Designing an antibody against a bacterial FeoC domain protein

The site on this bacterial HTH-type FeoC domain protein posed a mixed chemical problem. Lysines and aspartates crowded together where a helix ran into a loop, with hydrophobic side chains close by, so an antibody had to accommodate both charges alongside nonpolar surface. All complexes here were modelled, and the binding outcomes drawn from them were predictions rather than measurements.

Target: MLIAILSLFKERKTISLSDLSIHFKTDANAMQSMLNKLIDKDLIEHINFNCEGCSSGCKGCSFVNDKDIYKLKQHPV

Starting antibody: VH: QVQLQQSDAELVKPGASVKISCKASGYTFTSYSMHWVKQKPEQGLEWIGYIYPYNGNTKYNEKFKGKATLTADKSSSTAYMQLNSLTSEDSAVYFCKMGSSLYWGQGTTLTVSS VL: DIVMTQSQKFMSTSLGNRVSVTCKASQNIDLEYAWFQQKPGQSPKTLIYSFGTRHSGVPDRFTGSGSGTDFTLTINNVQSEDLAEYFCQQDYSDPYTFGGGTKLEIK

Here is the predicted structure of the unmutated complex.
Amino acid sequence: MLIAILSLFKERKTISLSDLSIHFKTDANAMQSMLNKLIDKDLIEHINFNCEGCSSGCKGCSFVNDKDIYKLKQHPV
Amino acid sequence: QVQLQQSDAELVKPGASVKISCKASGYTFTSYSMHWVKQKPEQGLEWIGYIYPYNGNTKYNEKFKGKATLTADKSSSTAYMQLNSLTSEDSAVYFCKMGSSLYWGQGTTLTVSS
Amino acid sequence: DIVMTQSQKFMSTSLGNRVSVTCKASQNIDLEYAWFQQKPGQSPKTLIYSFGTRHSGVPDRFTGSGSGTDFTLTINNVQSEDLAEYFCQQDYSDPYTFGGGTKLEIK
């Protein structure tokens, strides 16, 4: 499962928790647990998306009930 | 530079409790799980559990449920492990560990002696 | 629980040699393993993690290989500072478990 998720990040770079849950047909809590393992392996990072930093589409940032956005990590810690 | 600074060695009596700290610096404390590991001389390493400081979620090795309690303080970037009802079997070196083996603390030696 | 077995408790070698420390998982763990080095009186140091990635600052003479159940830490051109105990770990399934360790002596 983790390798499949990582492959998707290599393709798409940035993916929301909700999109991942839909794609893998996995509930949000189980998906979050797997994403935490990838974060702990220094492979992806959680983006703290803030509507204040979103100059246009802040109504779309209310879609940020998808604030759980993740991206492929470029540089290890 | 990532650094995990653990609290000093403890000498305690059976039946007592102890709280070991692990202060993190050099990275975003809430971004990674903090794991705890027990090492006894000649018995190797045992994983105790982790806490994810972002949301406070914990996971425990079943062997340590009721023995260990993991907490985190975001404001001080410090993780804690409390060990209860201490016996001589709890005498060990305890490490905090960032994420999936990214960095290790220096260890805290616990001696439980009557 | 997944048992991680390091069948060799002790290994002895000479400077400049190549050594292989082995670890066997009791079930498939894909690529979810790590290798640590622990020198006497010190905390463990991560050598290999994250699907076989060499940790920052670890010399390139240390390599991790294997997948599934059989894993190897290879140390090329062994140096005197490699005198240590080496542990494998799986982080595939909780409880996360460690191998029993392999002590490397250098003569």
């Amino acid at each position: 499962m983790l390798i499949a998720i990582l492959s998707l990040f290599k393709e798409r770079k940035t993916i929301s928790l909700s999109d991942l849950s839909i794609h893998f047909k996995t509930d949000a809590n189980a998906m979050q647990s797997m994403l935490n393992k990838l974060i702990d392996k220094d492979l992806i990072e959680h983006i703290n998306f803030n509507c204040e930093g979103c100059s246009s589409g802040c109504k779309g940032c209310s879609f940020v009930n998808d604030k759980d956005i993740y991206k492929l990590k470029q540089h290890p810690v | 530079q990532v650094q995990l600074q653990q609290s000093d060695a403890e000498l305690v009596k059976p039946g007592a409790s102890v709280k070991i700290s692990c202060k993190a610096s050099g990275y975003t404390f809430t971004s990674y799980s903090m794991h705890w590991v027990k090492q006894k001389p000649e018995q190797g390493l045992e994983w105790i559990g982790y806490i994810y400081p972002y949301n406070g979620n914990t996971k425990y090795n079943e062997k340590f449920k009721g023995k260990a309690t993991l907490t985190a303080d975001k404001s001080s970037s410090t993780a804690y492990m409390q060990l209860n009802s201490l016996t001589s079997e709890d005498s060990a070196v305890y490490f905090c560990k960032m994420g999936s083996s990214l960095y290790w603390g220096q260890g805290t030696t616990l001696t439980v002696s009557s | 629980d997944i048992v991680m077995t390091q069948s060799q408790k002790f290994m002895s070698t000479s400077l400049g040699n190549r050594v292989s420390v082995t670890c066997k998982a009791s079930q498939n763990i894909d690529l979810e393993y790590a290798w640590f080095q622990q020198k006497p009186g010190q905390s463990p140091k991560t050598l290999i993690y994250s699907f076989g990635t060499r940790h920052s600052g670890v010399p390139d003479r240390f390599t991790g290989s294997g997948s599934g159940t059989d894993f190897t830490l290879t140390i090329n051109n062994v140096q005197s500072e490699d005198l240590a105990e080496y542990f494998c770990q799986q982080d595939y399934s909780d409880p996360y478990t460690f191998g029993g360790g392999t002590k490397l002596e250098i003569k």

Residues were numbered sequentially along each chain, not by an antibody convention. Antibody residues are marked heavy or light; all others belong to the target. Each design was compared with the parent sequence, the best one up to that point.

Design 1. Heavy Y54F removed the hydroxyl from a CDR-H2 tyrosine that lay against His46. Predicted binding was about the same, and the parent sequence stayed. The phenylalanine still met His46, suggesting that the hydroxyl contributed little.

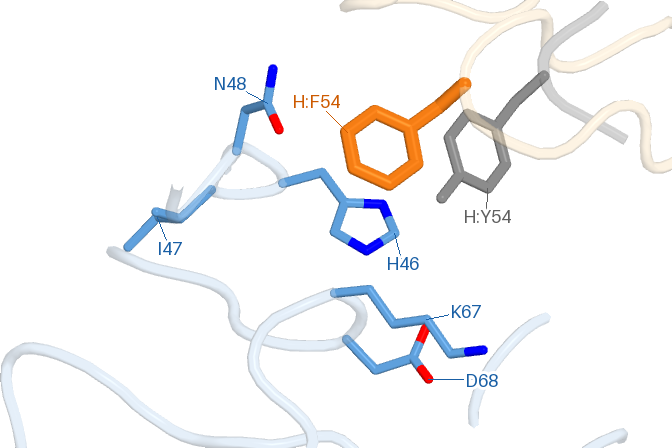
Heavy Y54F near His46, Asn48 and Asp68, with the old side chain gray, the new one orange and target residues blue. Dashes in these pictures mark polar contacts in a single prediction; the text counts only contacts that most of the models share.

Design 2. Heavy M98I altered a CDR-H3 methionine that rested on Val77. This was a poorer predicted binder and was dropped. Isoleucine made no steady contact, the pose shifted, and heavy Tyr32 lost its hydrogen bonds to Asp42 and Lys73. The shorter, branched side chain probably could not reproduce methionine's reach.

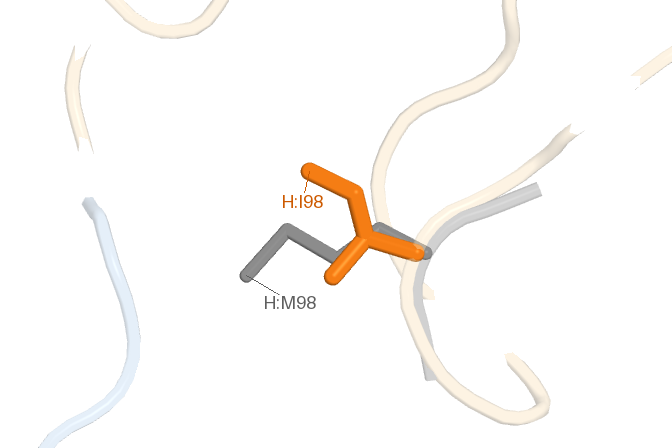
Heavy M98I, with the old binder laid onto the new pose.

Design 3. Heavy Y54G removed the entire side chain that lay against His46. The result, a better predicted binder, became the parent sequence. Glycine made no steady contact, so the contacts did not explain the gain, though the ring was apparently dispensable.

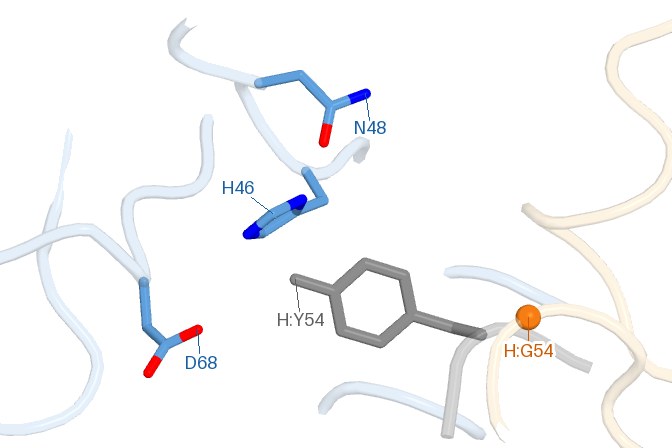
Heavy Y54G near His46, Asn48 and Asp68.

Design 4. Heavy S33A changed a CDR-H1 serine that hydrogen-bonded to Asp40 through both backbone and side chain. It gave a poorer predicted binder and was not kept. Only the backbone bond survived. Heavy His35 gained a bond to Asp40, but this seemingly did not make up for the missing hydroxyl.

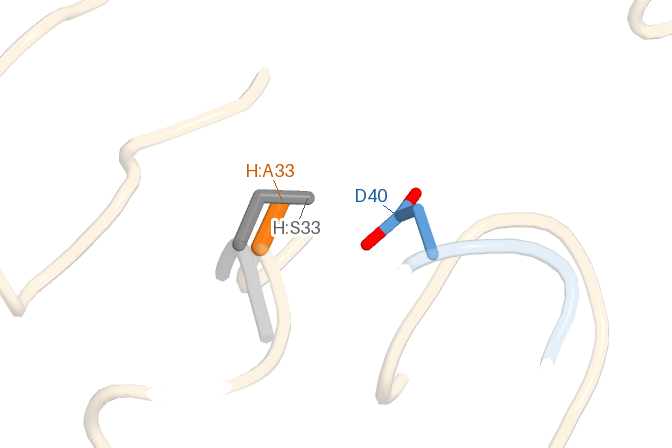
Heavy S33A beside Asp40.

Design 5. Heavy Y103V replaced a CDR-H3 tyrosine that hydrogen-bonded to the backbone of Val77. The parent sequence stood, as this was a poorer predicted binder. Valine had no steady contact, presumably because it lacked both the length and the hydroxyl.

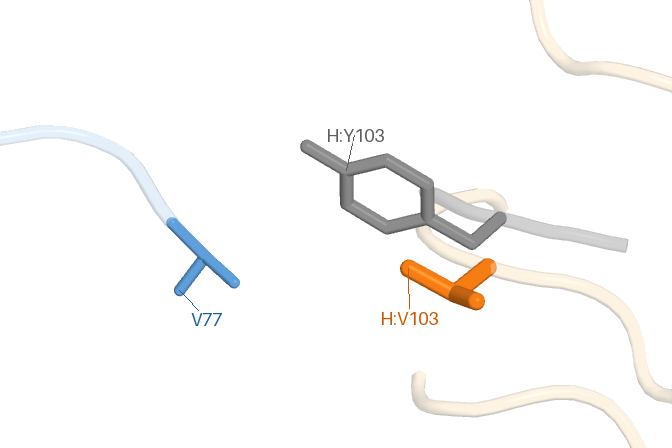
Heavy Y103V near Val77.

Design 6. Light F51D put an acid in place of a CDR-L2 phenylalanine nestled against Leu2, Ile3, Leu6, Lys41 and Leu43. It was a far poorer predicted binder and was discarded. Aspartate engaged none of them steadily, and heavy-chain contacts with Val77 also vanished. A small, charged group that favors water was probably ill suited to this greasy patch.

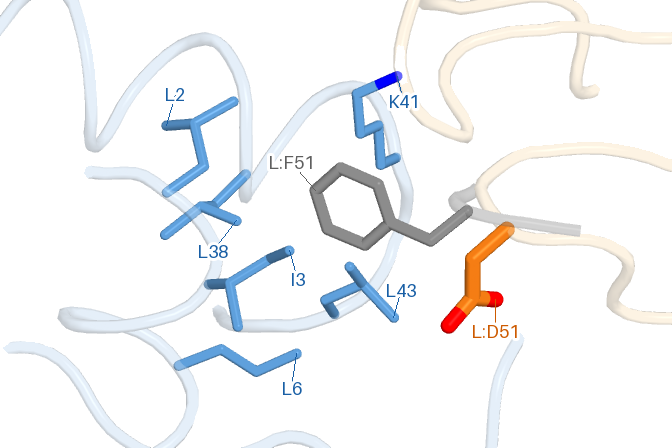
Light F51D among Leu2, Ile3, Leu6, Leu38, Lys41 and Leu43.

Design 7. Heavy Y52V and light Y49I came together. The heavy tyrosine, in CDR-H2, had leaned on Asn36, while the light one, in the framework, had only grazed Lys41 and Asp42. The pair made a poorer predicted binder and was set aside. Valine lost the Asn36 contact and isoleucine remained marginal. Lost packing was a plausible cause, but neither change was tested alone.

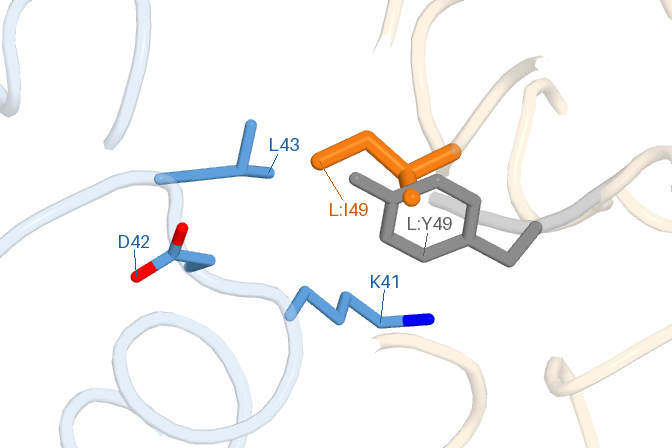
Light Y49I near Lys41, Asp42 and Leu43.

Design 8. Heavy Y52N exchanged the ring on Asn36 for a small amide. This poorer predicted binder was also left behind. Asparagine only brushed Asn36, suggesting that polarity could not substitute for a broad packing surface.

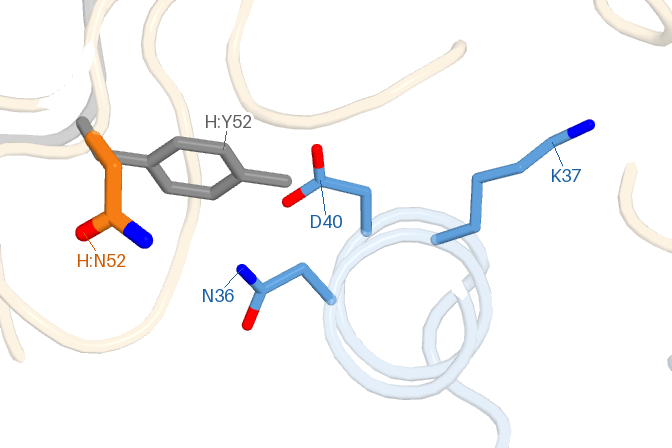
Heavy Y52N near Asn36, Lys37 and Asp40.

Design 9. Heavy Y52W enlarged the ring that leaned on Asn36. A better predicted binder resulted and became the parent sequence. Tryptophan covered Asn36, Ile39 and Asp40. Its wider face probably buried more of the helix, consistent with the losses seen with smaller residues.

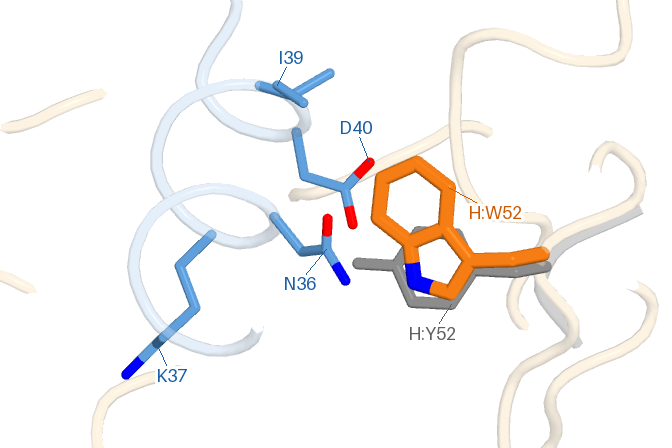
Heavy Y52W beside Asn36, Lys37, Ile39 and Asp40.

Design 10. Heavy S33L put a bulky hydrocarbon where serine hydrogen-bonded to Asp40. The design was a far poorer predicted binder and went no further. Leucine pressed against Asp40 with both hydrogen bonds gone, and heavy Trp52 lost touch with that residue. Like alanine, it offered the carboxylate no side-chain partner, and its bulk likely added crowding.

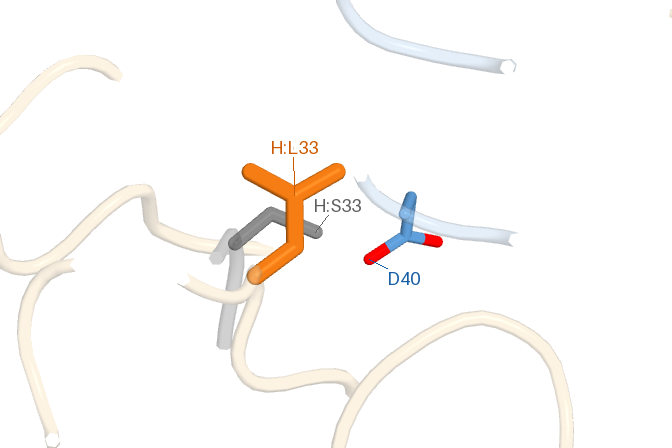
Heavy S33L beside Asp40.

Design 11. Light S50R and light F51M changed neighbors in CDR-L2. The serine had touched Lys41 and hydrogen-bonded to its backbone; the phenylalanine had covered Leu2, Ile3, Leu6, Leu38, Lys41 and Leu43. Together they gave a better predicted binder, and both entered the parent sequence. Arginine bonded to the Asp42 backbone and lay along Asp42, Leu43 and Pro76, while methionine retained Leu2, Leu6, Lys41 and Leu43. Longer reach with the hydrophobic patch still covered may explain the gain, but neither change could be credited alone.

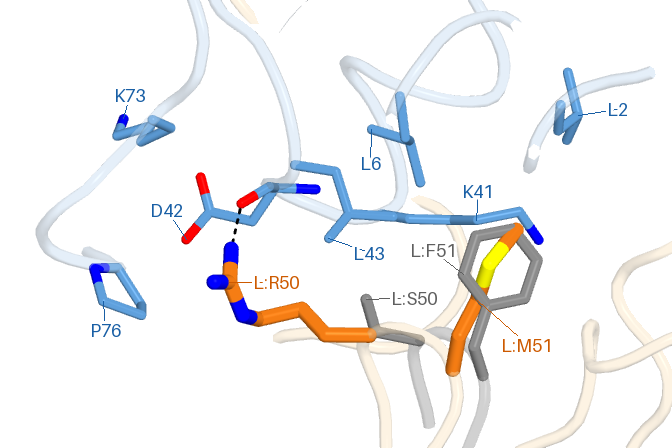
Light S50R and F51M near Leu2, Leu6, Lys41, Asp42, Leu43 and Pro76.

Design 12. Heavy Y103I replaced the tyrosine that now both rested on Val77 and bonded to its backbone. It proved a far poorer predicted binder and was dropped. Isoleucine made no steady contact, and heavy Tyr32 also lost Val77. As with valine, a branched hydrocarbon apparently could not stand in for the ring and hydroxyl.

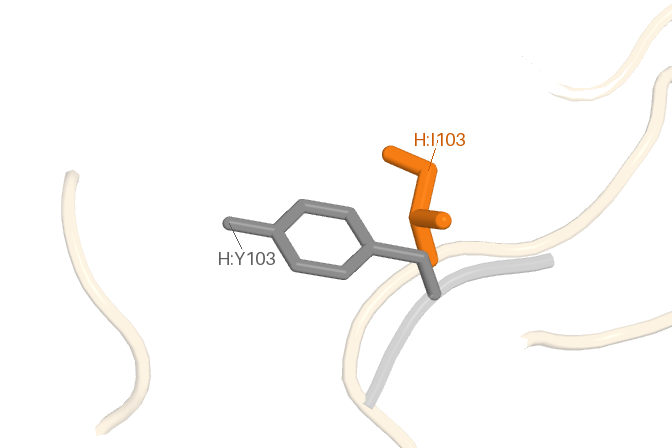
Heavy Y103I, with the old binder laid onto the new pose.

Design 13. Heavy Y32R was paired with light R50Y. The CDR-H1 tyrosine had contacted Ile39, Asp42 and Val77 and hydrogen-bonded to Asp42 and Lys73; the arginine had spanned Asp42, Leu43 and Pro76. This far poorer predicted binder left the parent sequence in place. Heavy Arg32 formed a salt bridge with Asp42 but sat near the like-charged Lys73. Light Tyr50 lay on Leu2, Lys41 and Leu43, without the Asp42 backbone bond. Repulsion and lost bonds may both have mattered, and their shares could not be separated.

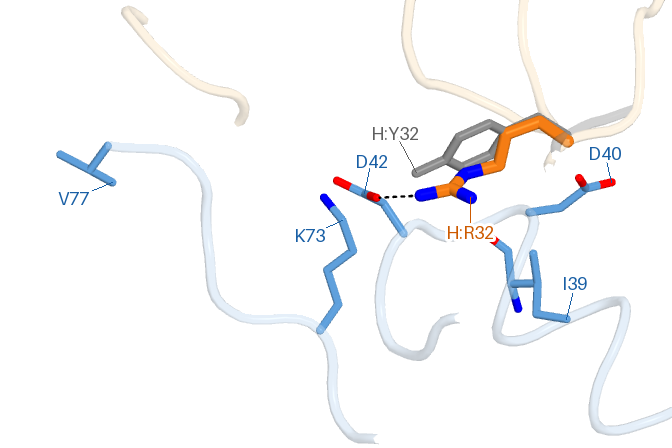
Heavy Y32R among Ile39, Asp40, Asp42, Lys73 and Val77.

Design 14. Heavy G99L added a side chain to a CDR-H3 glycine that scarcely reached Asp40. The outcome was a far poorer predicted binder, which was not retained. Leucine lay against Asp40 and Asp42, while heavy Tyr32 lost its packing on Ile39 and its hold on Asp42. Nonpolar bulk beside these acids probably displaced better interactions.

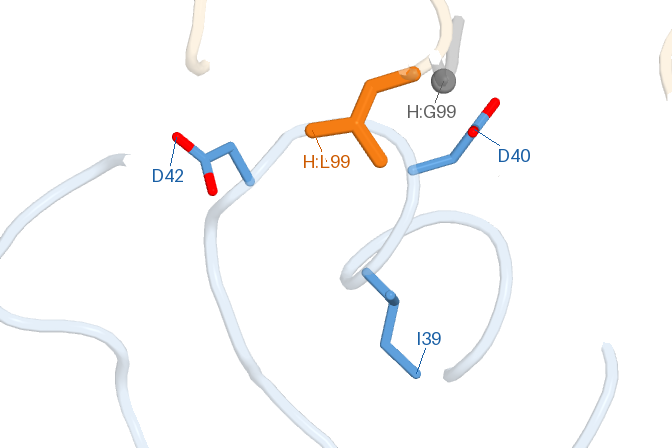
Heavy G99L near Ile39, Asp40 and Asp42.

Design 15. Light E32Q neutralized a CDR-L1 glutamate that touched Leu2 and Lys41 and formed salt bridges with Lys37 and Lys41. It was a far poorer predicted binder and was discarded. The complex could not be modelled reliably, so its contacts were unknown. Because glutamine is similar in size, the lost charge was the likely cause.

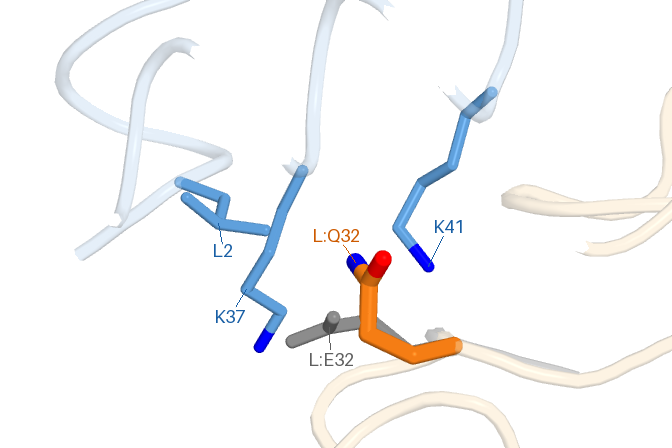
Light E32Q laid onto the earlier design's pose, near Leu2, Lys37 and Lys41.

Design 11 was the best overall, carrying heavy Y52W and Y54G with light S50R and F51M. It was a far better predicted binder than the starting antibody, and its interface was modelled with confidence.

Final antibody: VH: QVQLQQSDAELVKPGASVKISCKASGYTFTSYSMHWVKQKPEQGLEWIGYIWPGNGNTKYNEKFKGKATLTADKSSSTAYMQLNSLTSEDSAVYFCKMGSSLYWGQGTTLTVSS VL: DIVMTQSQKFMSTSLGNRVSVTCKASQNIDLEYAWFQQKPGQSPKTLIYRMGTRHSGVPDRFTGSGSGTDFTLTINNVQSEDLAEYFCQQDYSDPYTFGGGTKLEIK

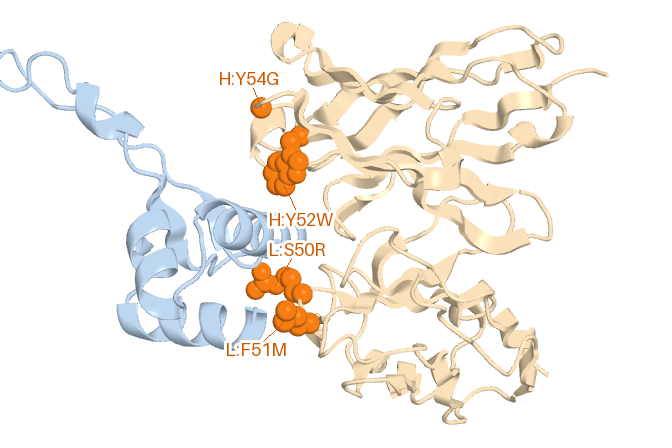
The final complex, with the target pale blue, the binder pale orange and side chains that differ from the start as orange spheres.

The predictions favored matching each part of this site with its own chemistry. Lys37 and Lys41 called for acids, with light Glu32 bridging both and light Asp91 also pairing with Lys41. Asp40 suited a small hydrogen-bond donor at heavy 33, supported by heavy His35 and Ser100, and the adjoining helix face suited a large aromatic at heavy 52. Around Asp42, Lys73 and Val77, the best design kept heavy Tyr32 and Tyr103 for their rings and hydroxyls, and heavy Met98 for its reach. The Leu2, Leu6 and Leu43 patch favored a sizeable hydrophobic residue at light 51, best as methionine paired with light Arg50, while heavy 54 needed no side chain. The predictions argued against an acid on that patch, nonpolar bulk at heavy 33 or 99, branched hydrocarbons at heavy 98 or 103, neutralizing light Glu32 and, less certainly, positive charge beside Lys73.